# A helical minibinder for a carboxypeptidase regulatory-like domain

The target is a carboxypeptidase regulatory-like domain-containing protein from Planctomycetia.

Target sequence: MVCGCGPKAPYDLAPVSGVVTLDGEPLAGGVVSFQPRADGDVAPGPGSTGRCDKSGQFTLQTIKGEPGAVVGAHHVRIYSHSSDQPVASDDDRAGAPRERVPARYNYQSDLTADVPAAGIEQLQYDLKTEASGDES

Starting binder sequence: RRELRREFREIRRELRRMRRQLRGLSRRERENLEELVEFMENEQEQFVQDIEQDPDEEGEESAEQRMRNFRRHFEIYKEIFYNFLRNNR

All structures and binding effects described here come from computation rather than experiment.

## N69Q/E79M

This mutant is predicted to diminish binding relative to the template, meaning the best design so far. In binder helix 3, N69 hydrogen-bonds to the backbone of target K64, and E79 to target H81. Glutamine lengthens the first side chain and methionine removes the polar tip of the second. The mutant cannot be placed reliably on the target, so the cause is unresolved. The starting design remains the template.

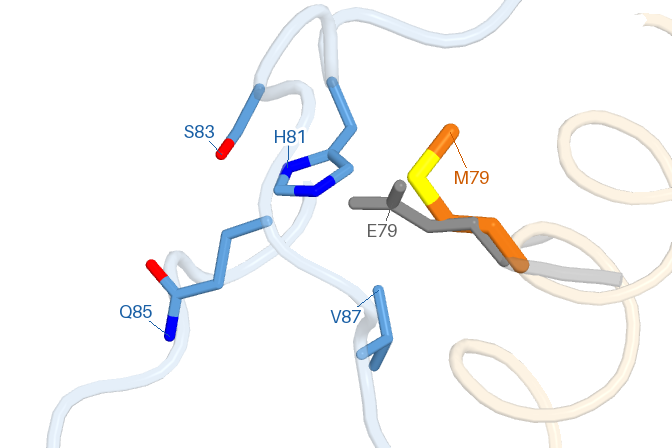
E79M near target H81, S83, Q85 and V87, with the old side chain gray, the new one orange and target residues blue. The close-ups each come from a single predicted structure, whose polar contacts are dashed; a bond that most other predictions lack is treated as absent in the text.

## E35N/D50P

Predicted affinity is essentially unchanged, and the template stays. Both changes remove salt bridges from helix 2, E35 to target R77 and D50 to target K64. The binder moves, losing N32's hydrogen bond to the backbone of target Y107, while its F47 and R66 settle against target I63 and K64, respectively. These new contacts may offset the losses.

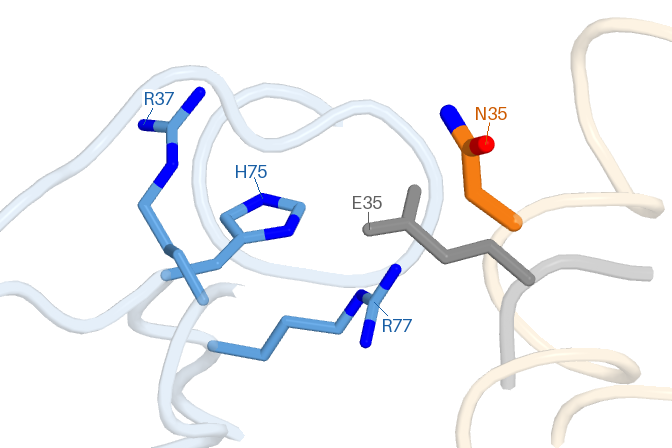
E35N with target R37, H75 and R77.

## R17K/Y82L

The modelled interaction is about as strong as before. Neither R17 in helix 1 nor Y82 in helix 3 has a lasting hold on the target, and their replacements add only a glancing contact from K17 to target D91. A shift that separates binder F39 from target G47 appears to matter little. Neither change is kept.

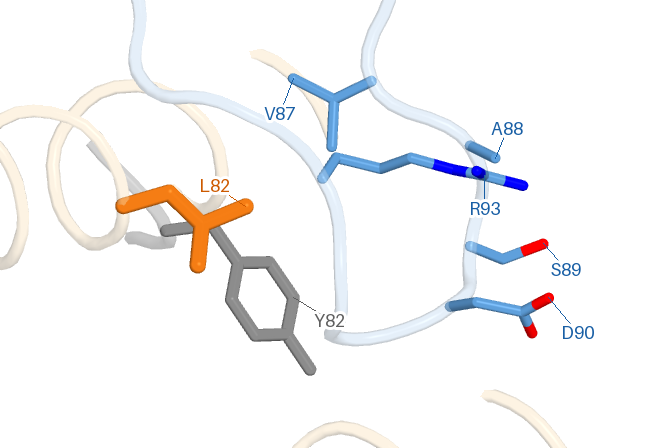
Y82L with target V87, A88, S89, D90 and R93.

## E75D/Y77K

This pair is expected to leave affinity much the same and is not adopted. Position 75 in helix 3 is clear of the target with either acid. Nearby, binder Y77 hydrogen-bonds to target S33 and rests on T49, both strand residues, whereas lysine only grazes T49 and I63. Binder H73 also loses its packing against T49. The contacts do not explain why these losses are tolerated.

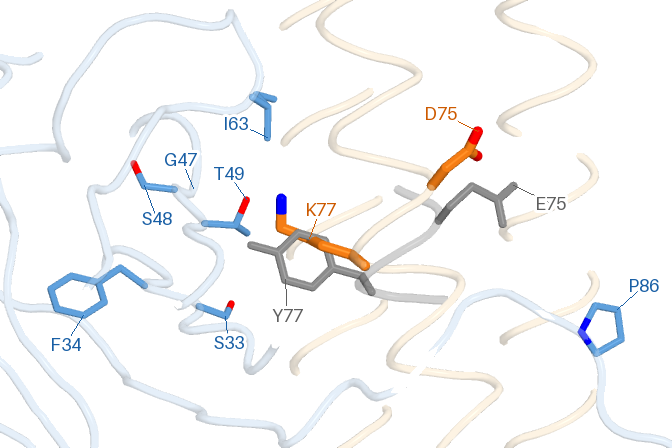
Y77K and E75D with target residues including S33, T49 and I63.

## K78L/R86F

Predicted binding holds level, so the template is unchanged. Two positive residues in helix 3, neither consistently touching the target, become hydrophobic. L78 remains unengaged, while F86 lies against target R93. Aromatic rings can pair well with arginine, but this contact brings no evident benefit.

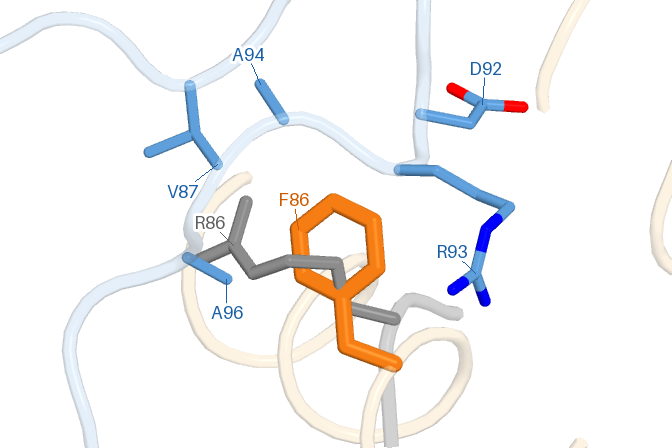
R86F with target V87, D92, R93, A94 and A96.

## E43N

E43N is predicted to boost binding and becomes the template. In helix 2, glutamate hydrogen-bonds to the backbone of target G47 and leans on I63. Asparagine preserves both interactions and also meets target P46. Along helix 3, I76 gains contact with target R51 and Y77 a hydrogen bond to target T49. A shorter, neutral side chain plausibly suits this uncharged patch because it hydrogen-bonds without drawing a charge out of water.

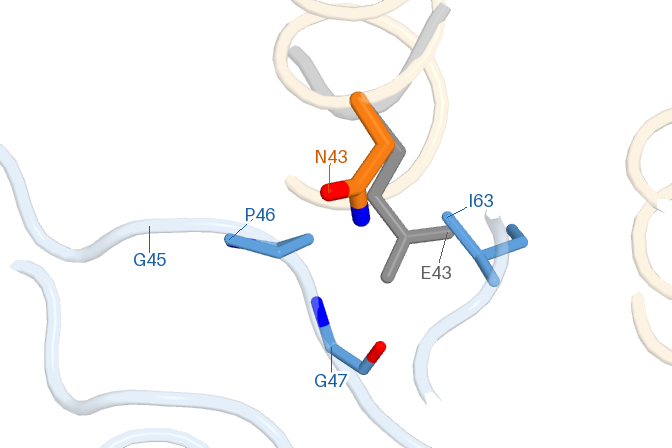
E43N with target G45, P46, G47 and I63.

## E35D/I80M

Predicted affinity falls, and the E43N template stands. Shortening E35 breaks its salt bridge with target R77, leaving aspartate just brushing target Q35. In helix 3, methionine touches target Y79 as isoleucine does, but the binder shifts and its Y77 loses the hydrogen bond to target T49. Since E35N/D50P loses the same bridge without penalty, that loss may not be the whole explanation.

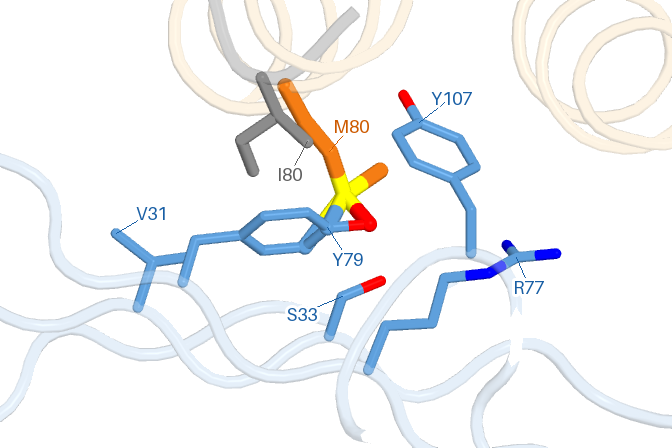
I80M with target V31, S33, R77, Y79 and Y107.

## D50E

The modelled interaction gets weaker with D50E, which is set aside. Both acids form a salt bridge from helix 2 to target K64. Farther away, binder N83 gains a hydrogen bond to target H81, while binder I76 leaves target R51. The extra methylene may seat the helices less favorably, although the contacts give no clear cause.

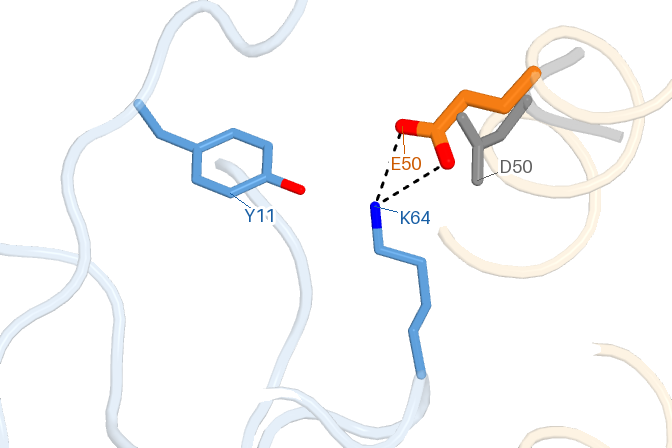
D50E with target Y11 and K64.

## N83W

This change is expected to reduce affinity sharply and is dropped. N83, late in helix 3, only skims target A96 and P97. With tryptophan there, no dependable binding arrangement emerges. The large indole may crowd this loop, suggesting that a lightly contacting position need not have room to spare.

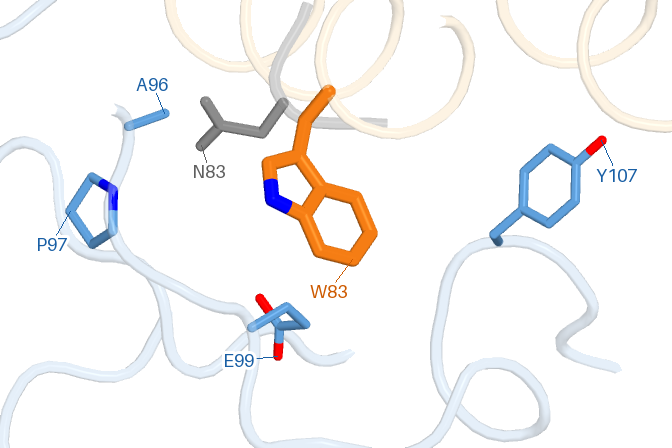
N83W with target A96, P97, E99 and Y107.

## F39D/N69A

Predicted affinity rises, and both changes enter the template. F39 in helix 2 lies against target Q35 and G47. Aspartate keeps the Q35 contact and adds a salt bridge to target R77, supplying a charge that phenylalanine lacks. In helix 3, N69 by now only skirts target residues 63–65, whereas the smaller alanine nestles against K64.

Binder L33 and I80 also reach target Y107, and binder R66 meets target K64, although the I76 and Y77 contacts gained with E43N disappear. Charge pairing and closer fit may both contribute, but their shares cannot be separated.

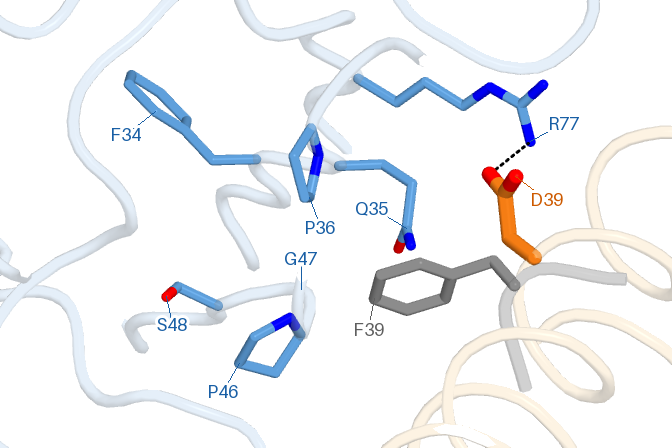
F39D with target residues including Q35, P36, G47 and R77.

## N32Q/I80V

These conservative changes are predicted to diminish binding, and neither is retained. In helix 2, glutamine still touches target Y107 and Q108 but lacks N32's hydrogen bond to Q108. Valine at 80 keeps contact with target Y79 and Y107 but no longer reaches H81. Binder L33 and N87 also part from target Y107 and R98, respectively. Looser packing at this end may outweigh a restored contact between binder H73 and target T49.

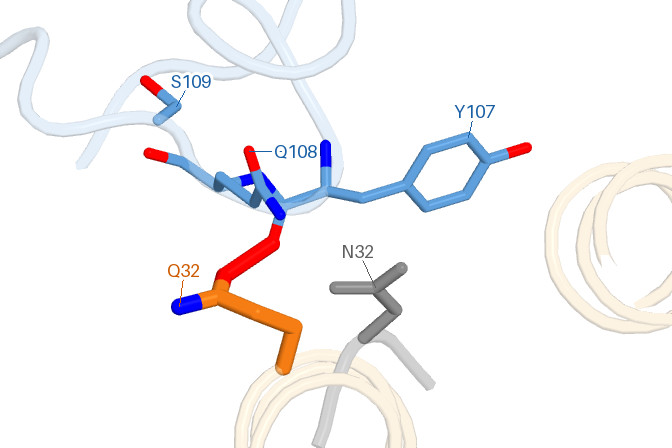
N32Q with target Y107, Q108 and S109.

## D39I/A69K

Here the modelled interaction weakens, so D39 and A69 stay. Isoleucine touches target Q35 but cannot form the salt bridge to target R77. Lysine gives up alanine's contact with target K64, merely grazing I63 and G65, and puts a positive charge near that lysine. Binder N43 also loses a hydrogen bond to target Q35. Either change could be responsible, as both make the charge match poorer.

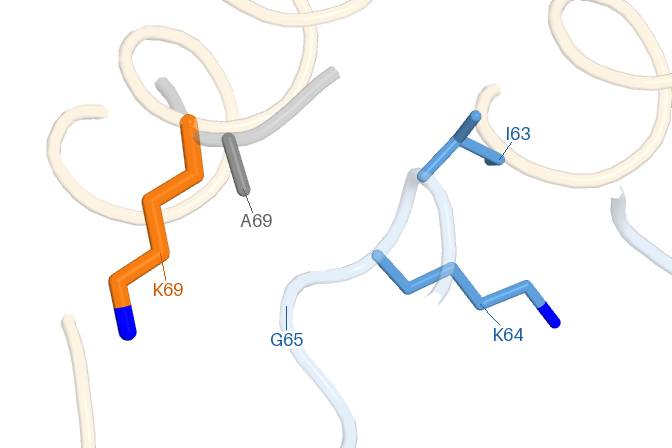
A69K with target I63, K64 and G65.

## R66D/Y77H

This mutant is expected to enhance affinity and takes over as the template. R66 in helix 3 holds a positive charge close to target K64. Aspartate maintains contact while presumably relieving the repulsion, though no salt bridge appears. Histidine at 77 preserves tyrosine's hydrogen bond to target S33 and contact with T49 using a smaller ring, and binder H73 gains a hydrogen bond to T49. Neither change is tested alone.

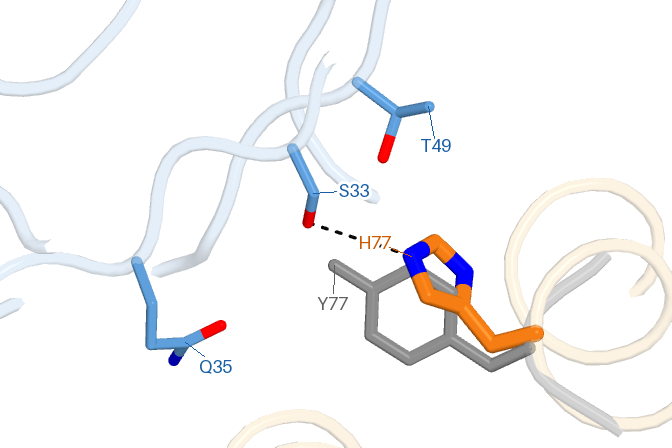
Y77H with target S33, Q35 and T49.

## E79Q/I80R

Predicted affinity drops, leaving the template in place. Glutamine at 79 trades target H81 for V87. Arginine at 80 still touches target Y79 and has a backbone hydrogen bond to Y107, but loses isoleucine's packing against H81 and Y107. A long, charged chain may fit poorly among these rings. Other losses include binder E35's bridge to target R77, binder H77's contact with target T49 and binder N87's hydrogen bond to target P97.

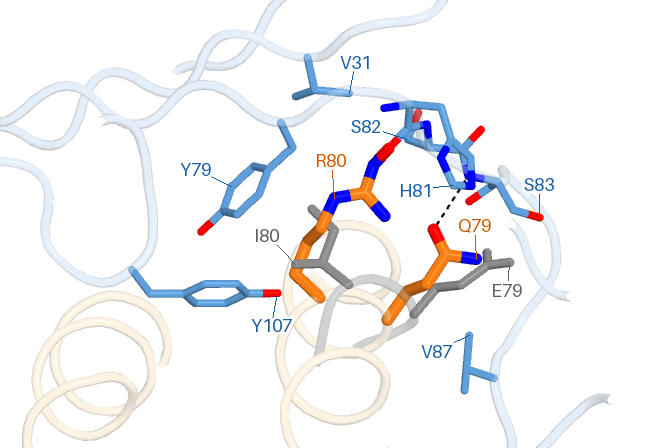
I80R and E79Q with target residues including Y79, H81, V87 and Y107.

## H77L/N87G

The pair is predicted to diminish binding and is not carried forward. Leucine cannot supply H77's hydrogen bond to target S33 and also loses contact with T49. At the end of helix 3, glycine removes the side chain that hydrogen-bonds to the backbone of target P97 and rests on R98. It may loosen the helix as well. Both positions disengage, so either could account for the decline.

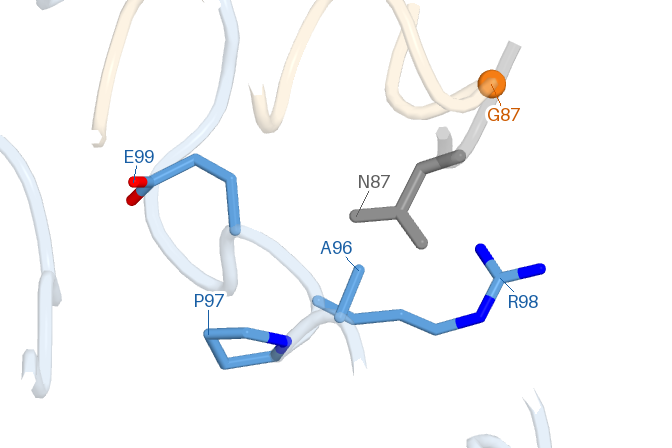
N87G with target A96, P97, R98 and E99.

## N32M/H73Y

The modelled interaction gets stronger, and this mutant becomes the template. Methionine at 32 lies against target Y107 and Q108, without asparagine's hydrogen bond. Tyrosine at 73 stays on target I63 but gives up histidine's hydrogen bond to T49, while binder D50 gains packing against target K64. Greater nonpolar surface may compensate for the lost bonds, which would fit the polar glutamine at 32 bringing no gain. Both comparisons involve a second change, however.

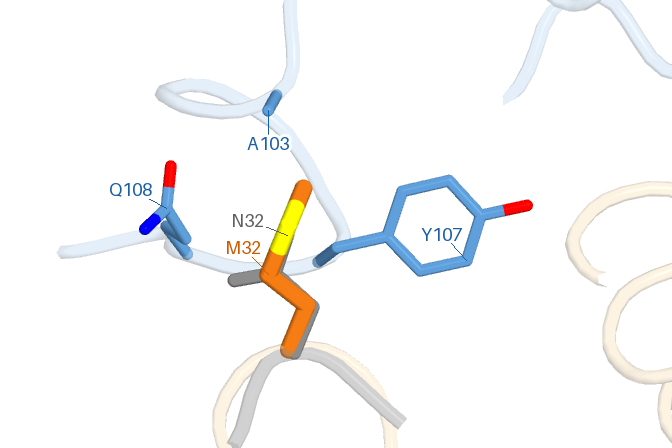
N32M with target A103, Y107 and Q108.

## The resulting design

The best design carries N32M/F39D/E43N/R66D/N69A/H73Y/Y77H. Its interface is modelled with confidence, and its predicted binding is far stronger than that of the starting design.

Final binder sequence: RRELRREFREIRRELRRMRRQLRGLSRREREMLEELVEDMENNQEQFVQDIEQDPDEEGEESAEQDMRAFRRYFEIHKEIFYNFLRNNR

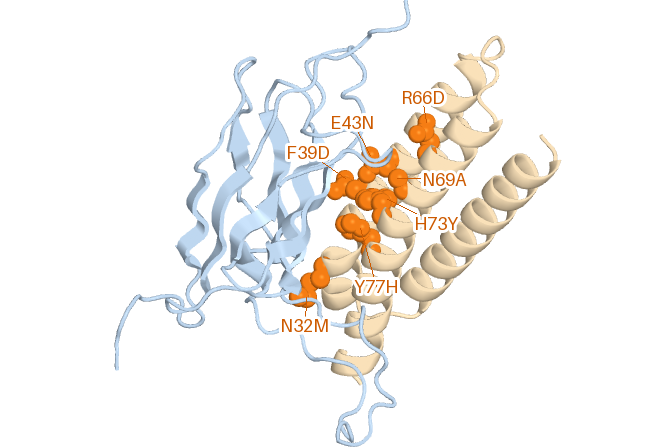
The final complex, with the target pale blue, the binder pale orange and side chains that differ from the start as orange spheres.

## What the target wants from a binder

The predictions favor an interface carried by helices 2 and 3, with acids near the target's positive residues. Binder E35 and D39 pair with target R77, while binder D50 and D66 lie by target K64, alongside a small A69. Target I63 takes the aromatic binder residues F70 and Y73. Around target Y79, H81 and Y107, the favored binder residues are hydrophobic: M32, L33, I80 and F84.

Compact hydrogen-bonding side chains suit the sites between and beside these patches: binder N43 at target Q35 and G47, binder H77 at target S33, and binder N87 at the backbone of target P97. Single changes give the clearest guidance, favoring asparagine over glutamate at 43, aspartate over glutamate at 50, and avoidance of tryptophan at 83.

Paired changes argue more tentatively against positive charge at binder positions 66 and 69, replacing I80, or stripping polar side chains from 39, 77 and 87. The changes tried at 17, 75, 78, 82 and 86 bring no predicted gain.